Side-chain swaps in an antibody against a peptidase inhibitor I78 family protein

The target is a Tuberaceae protein containing a peptidase inhibitor I78 family domain: MSSNEERTFNRLLDEQRAQNNPASVNTASEAEWRTKLSGKKIIDGQAYSADTFSKRDLPEKHRVIPPGVVVTKDYHHDRLNVHVDEQGNTTHVTFG

The starting binder is an antibody Fv: VH: QVQLVQSGAEVKKPGASVKVSCKASGYTSTDSYIHWVRQAPGQGLEWMGRIDPGDGDTKYAPRLQDRVTMTRDTSTSTVYMELSSLRSEDTAVYYCARQFFMSIDYWGQGTTVTVSS VL: DVVMTQSPLSLPVTLGQPASISCKSSQSDEDDFSILSVNWFQQRPGQSPRRLIYWVSKRDSGVPDRFSGSGSGTDFTLKISRVEAEDVGVYYCMQLLDNVLTFGQGTRLEIK

Modelled complex:
């Protein structure tokens, strides 16, 4: 797929998500959460450094997923999945 | 290297209070909750509560909430557990333990508290 | 309130034989938030508890591969494929939910 076709496809997906329900806003929020959590270690306590992010500041519906764990296939449109490495550093995020 | 070092053994009379310390090292102490767990002689592990060392937020086991207080000193990376109105049934080894995600990965060495008349 | 029910409470085992310890949680988290919450600890006589298994099935550093954990839903199992003399002690399951710890009653493993 060319980069022009990819941009067109992504724009159409964004428009469809925005029209359908509040859950489509979570896809736009996914990009915001990716930016917020990129390179950050997830911690249980209060975050005092730029390298950490407190679990308490995650959305109410979330789960933190360590490496090598197969999670259930259920889908929750408002649940943030925060994938971490063995040291707790964020690797990627999804909603589902 | 993560370490949790607890204060030494205590002998108390019924009705007194005891305050046990737990000093954390080898990690940023405000990153992780510290739990307190006790074990009476020959018995299992009993959760007493936990503290966030960063802001002092606490949650206590309902059976103990009227008698237990957990505090911290962030400047020394130390948390404290105080148990008041001691009874003989409070005779136990008291442990602090570090939470890491969905687990407890490090335990203190334990502090023996003996309550005897 | 979560209750962790552990069985058996006493487990005499012949050296070299397998051992299995069951733990059942009163709270089913089919909503997916507790699947990683189950842990297993070993406590040797006179010592602090030592983590063996976390996130249901992940073996901690330095834990021999004869130890394994499994389970899902409310039912969890710790297995020792071949019991050695150094395995004597008490084994606890524990579930961590909402930053609260709930321990099983413990299983005393002894060599008979």
């Amino acid at each position: 797929m060319s980069s022009n076709e990819e941009r067109t496809f992504n724009r159409l997906l964004d428009e469809q998500r925005a029209q359908n329900n509040p859950a489509s806003v979570n896809t736009a929020s996914e990009a915001e959460w990716r930016t917020k959590l990129s390179g950050k270690k997830i911690i249980d306590g209060q975050a005092y450094s730029a390298d950490t992010f407190s679990k308490r500041d995650l959305p109410e519906k979330h789960r933190v997923i360590p490496p090598g764990v197969v999670v259930t296939k259920d889908y929750h449109h408002d649940r943030l999945n925060v994938h971490v490495d063995e040291q707790g550093n964020t690797t990627h995020v999804t909603f589902g | 290297q993560v370490q949790l070092v607890q204060s030494g053994a205590e002998v108390k009379k019924p009705g007194a209070s005891v305050k046990v310390s737990c000093k954390a090292s080898g990690y940023t102490s405000t990153d992780s909750y510290i739990h307190w767990v006790r074990q009476a002689p020959g018995q299992g592990l009993e959760w007493m509560g936990r503290i966030d060392p960063g802001d002092g937020d606490t949650k206590y086991a309902p059976r103990l909430q009227d008698r237990v207080t957990m505090t911290r000193d962030t400047s020394t990376s130390t948390v404290y557990m105080e148990l008041s109105s001691l009874r003989s049934e409070d005779t136990a080894v008291y442990y602090c333990a570090r939470q890491f995600f969905m687990s407890i990965d490090y335990w203190g060495q334990g502090t023996t508290v003996t309550v005897s008349s | 309130d979560v209750v962790m029910t552990q069985s058996p409470l006493s487990l005499p085992v012949t050296l070299g034989q397998p051992a299995s310890i069951s733990c059942k949680s009163s709270q089913s988290d089919e909503d997916d938030f507790s699947i990683l919450s189950v842990n297993w600890f070993q406590q040797r006589p006179g010592q602090s508890p030592r983590r063996l298994i976390y996130w249901v099935s992940k073996r901690d550093s330095g834990v021999p591969d004869r130890f394994s954990g499994s389970g899902s839903g409310t039912d969890f199992t710790l297995k020792i494929s071949r019991v050695e003399a150094e395995d004597v002690g008490v084994y606890y399951c524990m579930q961590l939910l909402d930053n609260v710890l709930t321990f099983g009653q413990g299983t005393r493993l002894e060599i008979k």

The site on the target is mostly loops and strands. It includes a largely polar patch around D44, Y48 and the helical R56, a hydrophobic stretch from V64 to V71, and a loop carrying E86, Q87 and G88. Numbering is sequential along each chain. All structures and binding outcomes here are computed predictions, with no assay behind them.

Problem: Does light-chain L36Y leave predicted binding unchanged?

Solution: Yes, roughly. The starting design has no reliable pose, whereas this mutant rests its tyrosine against target V69 and V71. That contact brings no clear advantage, so the start remains the running best.

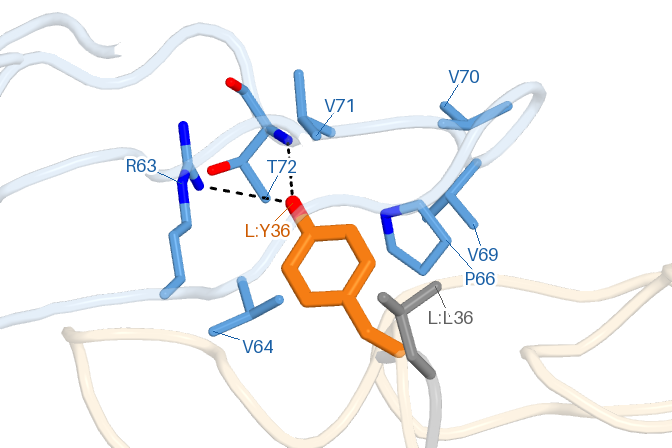
Light-chain L36Y near target V69 and V71, with the old side chain gray, the new one orange and target residues blue. Dashes in these pictures mark polar contacts in a single prediction; the discussion ignores those that don't recur across predictions.

Problem: Is heavy-chain D55N predicted to be a better binder, a worse binder, or equivalent?

Solution: A worse binder. The swap removes a negative charge while keeping the shape, which suggests the charge matters, though neither version is placed firmly enough to show why.

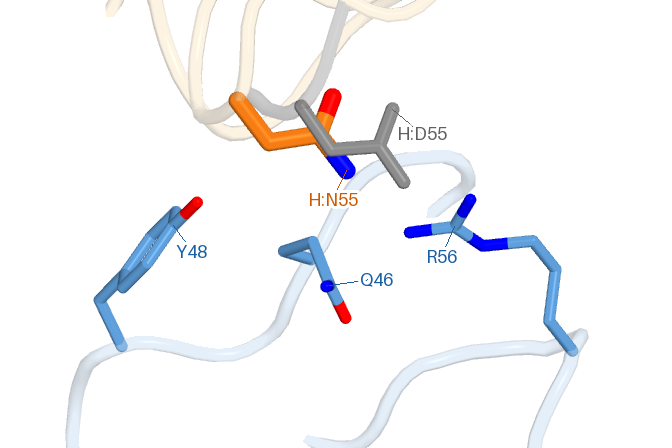
Heavy-chain D55N beside target Q46, Y48 and R56.

Problem: With heavy-chain D31N+Y33F, is the binder expected to become less sticky?

Solution: Yes, less sticky. The first heavy-chain loop gives up a charge and a hydroxyl together. With no dependable pose before or after, neither loss can be singled out.

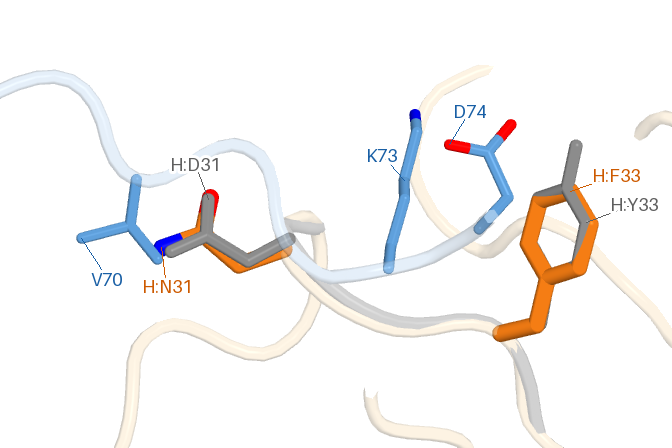
Heavy-chain D31N+Y33F near target V70, K73 and D74, with the old binder overlaid on the new pose.

Problem: Is light-chain F33I+K58Y a predicted upgrade?

Solution: No, a downgrade. The first light-chain loop loses an aromatic ring, and the second trades a positive charge for one. The pose stays uncertain, so contacts offer no explanation.

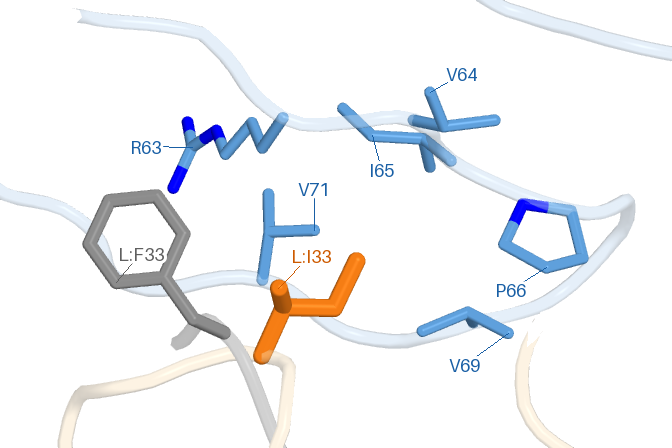
Light-chain F33I near target R63, P66 and V69, with the old binder overlaid on the new pose.

Problem: Does heavy-chain T30E leave modelled binding unchanged?

Solution: No, it goes down. A small polar residue in the first heavy-chain loop becomes longer and acidic. Size or charge could be responsible, but neither design docks convincingly.

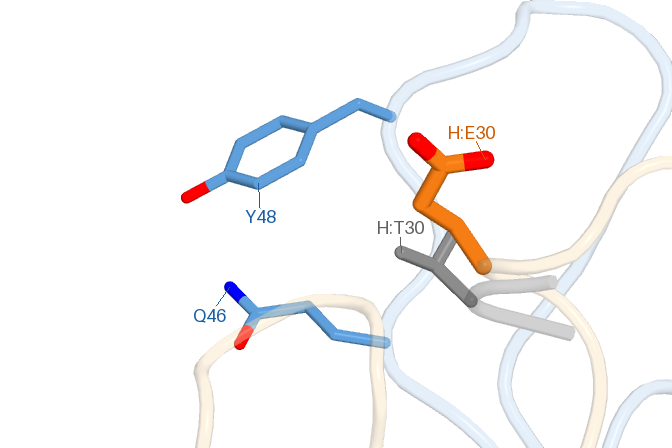
Heavy-chain T30E beside target Q46 and Y48.

Problem: Evaluate light-chain L36I: is predicted binding better, worse, or equivalent?

Solution: Better, and this mutant becomes the running best. The antibody now has a credible pose, yet the isoleucine makes no consistent target contact. Branching nearer the backbone may help shape the first light-chain loop, though the contacts do not establish this.

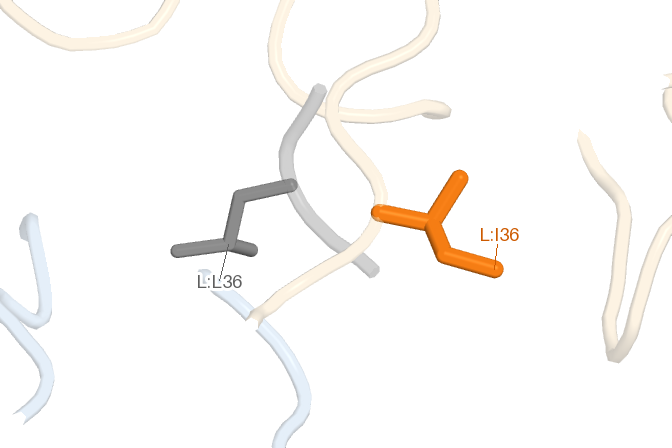
Light-chain L36I, with the old binder overlaid on the new pose and no target residue near enough to draw.

Problem: Does heavy-chain Q99Y make the modelled binder less sticky?

Solution: Yes, far less. The glutamine, in the third heavy-chain loop, lies against target D44, and with tyrosine the pose becomes unreliable. A bulky ring probably fits poorly where a flexible amide meets the carboxylate.

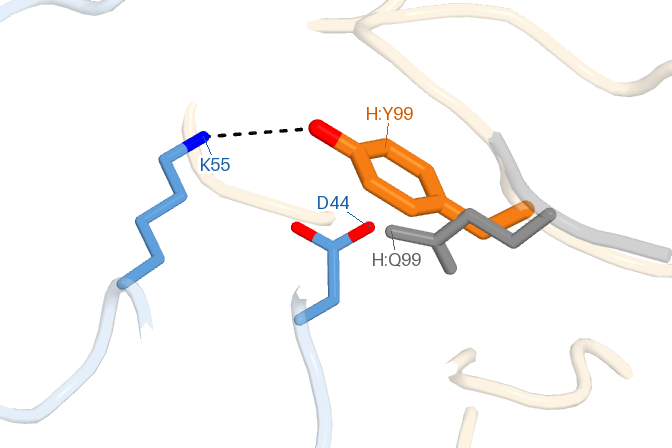
Heavy-chain Q99Y with target D44 and K55.

Problem: Is heavy-chain F100Q expected to be an upgrade?

Solution: No, a downgrade. Phenylalanine leans on target Q87, while the mutant has no settled placement. Glutamine likely lacks the broad nonpolar face this contact needs.

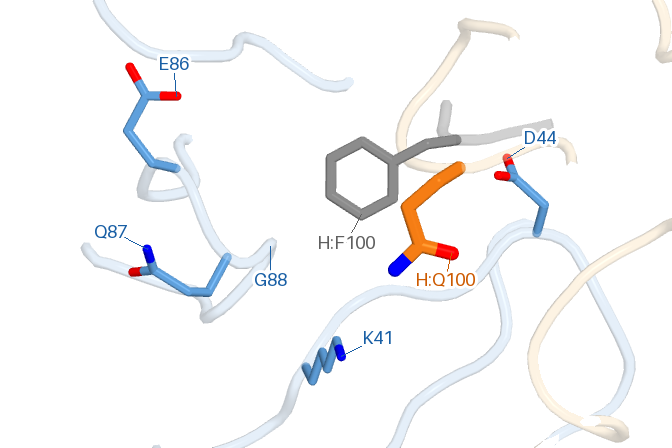
Heavy-chain F100Q near target K41, E86 and Q87.

Problem: Does heavy-chain D55K+F100Y leave computed binding unchanged?

Solution: No, it falls sharply, and the pose becomes doubtful. In the running best, heavy-chain D55 touches target Q46 and forms a salt bridge with target R56, while heavy-chain F100 meets target Q87. Lysine could repel the arginine, but this pair cannot separate that effect from the added hydroxyl.

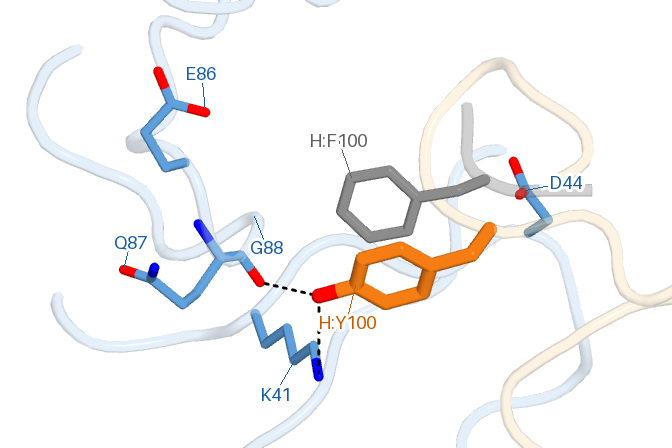
Heavy-chain F100Y near target K41, E86 and Q87.

Problem: Evaluate heavy-chain G54I: a better, worse, or equivalent predicted binder?

Solution: Worse. The glycine backbone hydrogen-bonds to target Y48, and the mutant lacks a trustworthy pose. A branched side chain may crowd this close approach or strain the second heavy-chain loop.

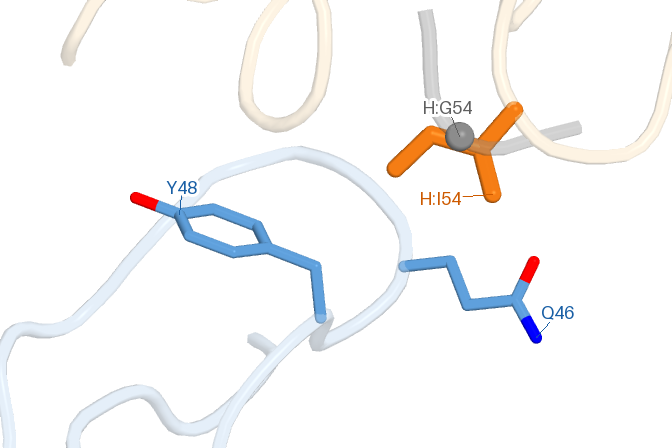
Heavy-chain G54I beside target Q46 and Y48.

Problem: With heavy-chain D31L + light-chain D32Q, does predicted stickiness drop?

Solution: Yes, greatly, leaving no clear pose. Heavy-chain D31 sits against target I43 and makes backbone hydrogen bonds with target D44 and G45. Light-chain D32 hydrogen-bonds to target H76 and, through its backbone, to target R79. Either swap could upset these polar contacts.

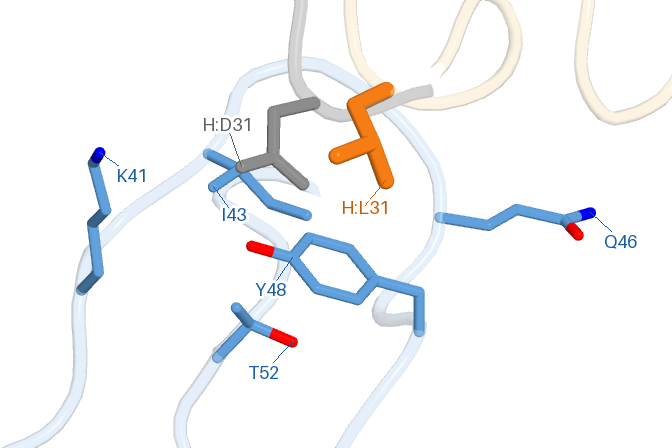
Heavy-chain D31L near target K41, I43 and Y48.

Problem: Is heavy-chain Q99H+F101S a computed upgrade?

Solution: No, a large downgrade with an uncertain pose. Beforehand, heavy-chain Q99 meets target D44, and heavy-chain F101 nestles against target I42, V64 and G88. Serine removes most of that hydrophobic surface and histidine reshapes the polar contact, so either may be costly.

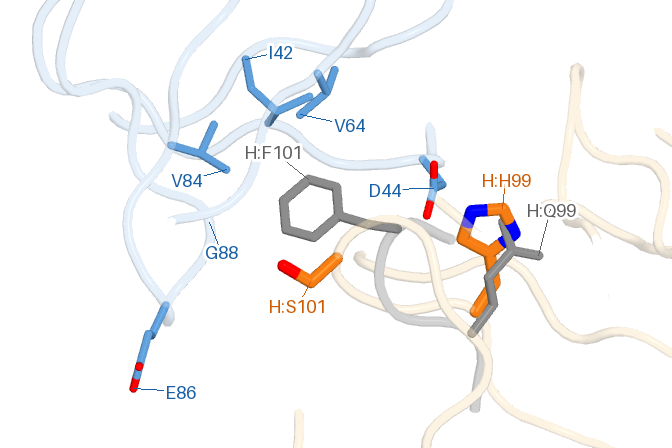
Heavy-chain Q99H+F101S among target I42, D44, V64 and G88.

Problem: Does heavy-chain F100Y alone leave predicted binding unchanged?

Solution: No, it drops steeply. The ring's contact with target Q87 gives way to an unresolved pose, suggesting that a hydroxyl is poorly accommodated here. This swap could by itself account for the result of heavy-chain D55K+F100Y, so the lysine's effect remains unknown.

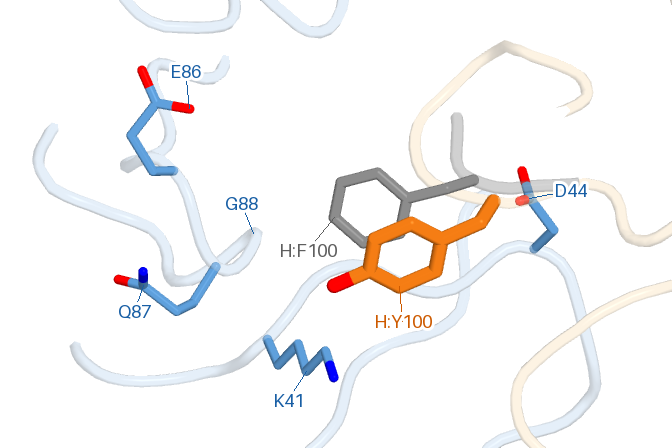
Heavy-chain F100Y with target K41, D44 and Q87.

Problem: Evaluate heavy-chain D52Y: is modelled binding better, worse, or equivalent?

Solution: Far worse. The aspartate forms a salt bridge with target R56, which neutral, bulky tyrosine cannot replace. Lost charge pairing or crowding plausibly explains why the mutant no longer docks reliably.

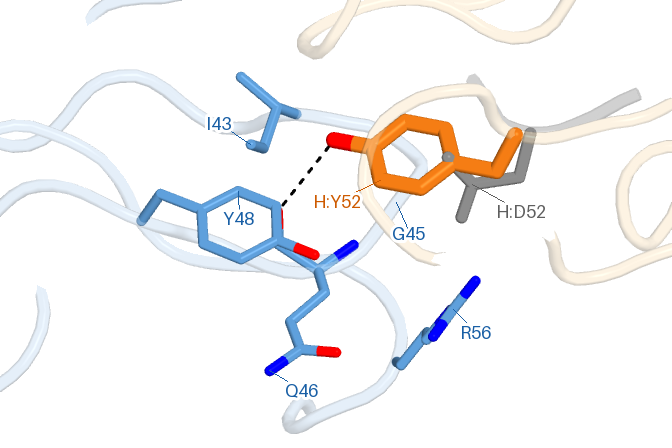
Heavy-chain D52Y near target Q46, Y48 and R56.

Problem: With heavy-chain D52G+G54D, is the binder expected to be less sticky?

Solution: Yes, much less, and its placement is unclear. The swaps remove an acid paired with target R56 and replace the glycine bonded to target Y48. An acid two positions along apparently cannot compensate, although the two effects are not separated.

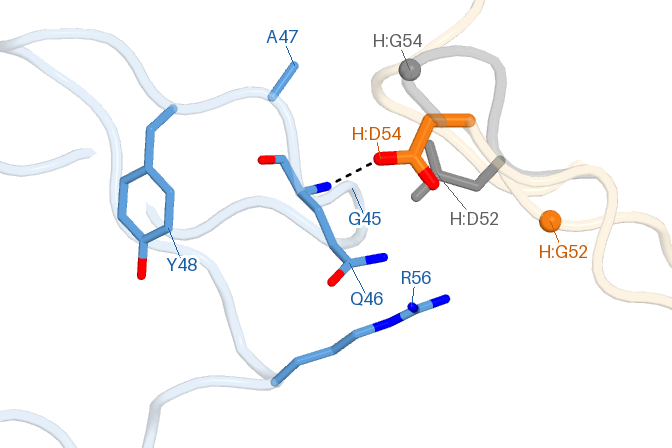
Heavy-chain D52G+G54D near target G45, Y48 and R56.

Problem: Is heavy-chain F101L a predicted upgrade?

Solution: Yes, a large one, and it is carried into the running best. Phenylalanine contacts target I42, V64 and G88, with a backbone hydrogen bond to target D44, whereas leucine lies against target E86 and G88. Elsewhere, heavy-chain F100 reaches target K41 and light-chain I36 reaches target V69, while light-chain I35 leaves target R63 and V71. A smaller but still hydrophobic side chain may let the interface seat more comfortably.

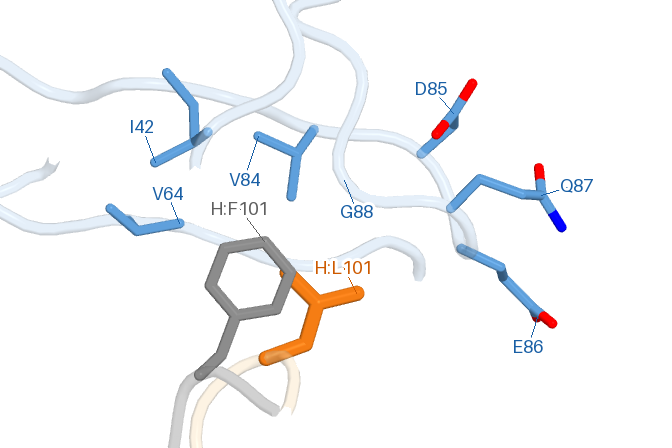
Heavy-chain F101L among target I42, V64, E86 and G88.

Problem: Does heavy-chain Y33F + light-chain V56L leave computed binding unchanged?

Solution: No, it goes up, and both swaps join the running best. Heavy-chain F33 stays against target D44 but loses the tyrosine's hydrogen bonds to that residue's backbone and to target R56. Light-chain L56 reaches target V70, where the shorter valine has no lasting contact.

Light-chain S34 also gains a backbone hydrogen bond with target T72, and light-chain I35 meets target R63 and V69. Light-chain I36 leaves target V69, and light-chain D32 is no longer near the like-charged target D74. Closer light-chain packing may outweigh the lost bonds, but neither swap can be credited alone.

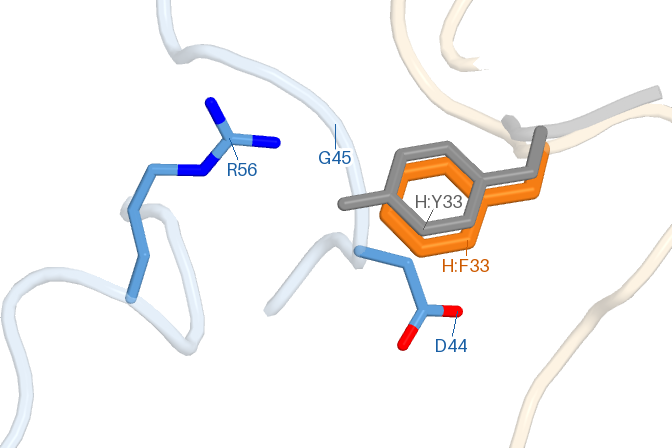
Heavy-chain Y33F beside target D44, G45 and R56.

Problem: Evaluate heavy-chain G54W: is expected binding better, worse, or equivalent?

Solution: Far worse. The largest side chain replaces the glycine whose backbone bonds to target Y48, and no convincing pose remains. As with isoleucine, lack of room or backbone strain is a likely cause.

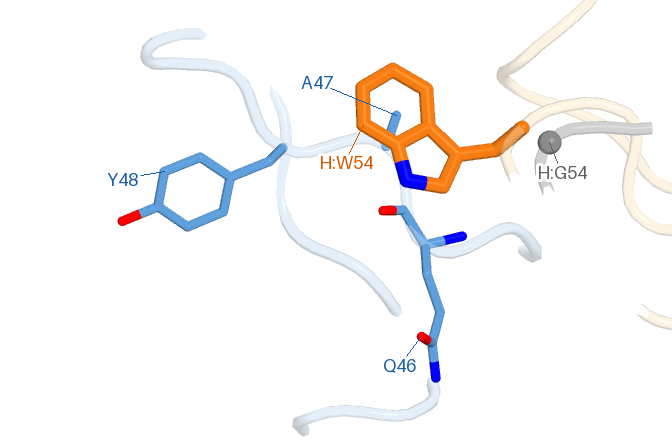
Heavy-chain G54W beside target Q46, A47 and Y48.

The overall best design combines heavy-chain Y33F+F101L with light-chain L36I+V56L. It has a confidently modelled interface and is predicted to bind far better than the start.

Its sequence is: VH: QVQLVQSGAEVKKPGASVKVSCKASGYTSTDSFIHWVRQAPGQGLEWMGRIDPGDGDTKYAPRLQDRVTMTRDTSTSTVYMELSSLRSEDTAVYYCARQFLMSIDYWGQGTTVTVSS VL: DVVMTQSPLSLPVTLGQPASISCKSSQSDEDDFSIISVNWFQQRPGQSPRRLIYWLSKRDSGVPDRFSGSGSGTDFTLKISRVEAEDVGVYYCMQLLDNVLTFGQGTRLEIK

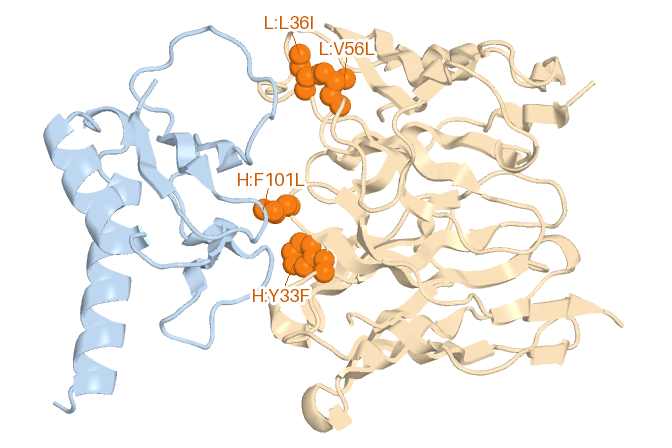
The whole final complex, with the target pale blue, the binder pale orange and side chains that differ from the start as orange spheres.

At the target's polar patch, the predictions favor heavy-chain aspartates at 52 and 55 to pair with target R56, and glycine at heavy-chain 54 beside target Y48, which heavy-chain T30 also touches. Target D44 is held by the backbone of heavy-chain D31, the ring of heavy-chain F33 and a hydrogen bond from heavy-chain Q99. Around target E86 to G88, they favor nonpolar side chains: phenylalanine at heavy-chain 100 and the smaller leucine at 101. Light-chain K58 adds a salt bridge to target E86.

Along the hydrophobic stretch, the favored design covers target P66, P67, V69 and V70 with light-chain I35, I36, W55 and L56 and heavy-chain M102, supported by backbone hydrogen bonds to target V70 and T72. In the heavy chain, the predictions argue against removing the acids facing target R56, adding a side chain at 54, or placing glutamate at 30, a bulky ring at 99 or a polar group at 100.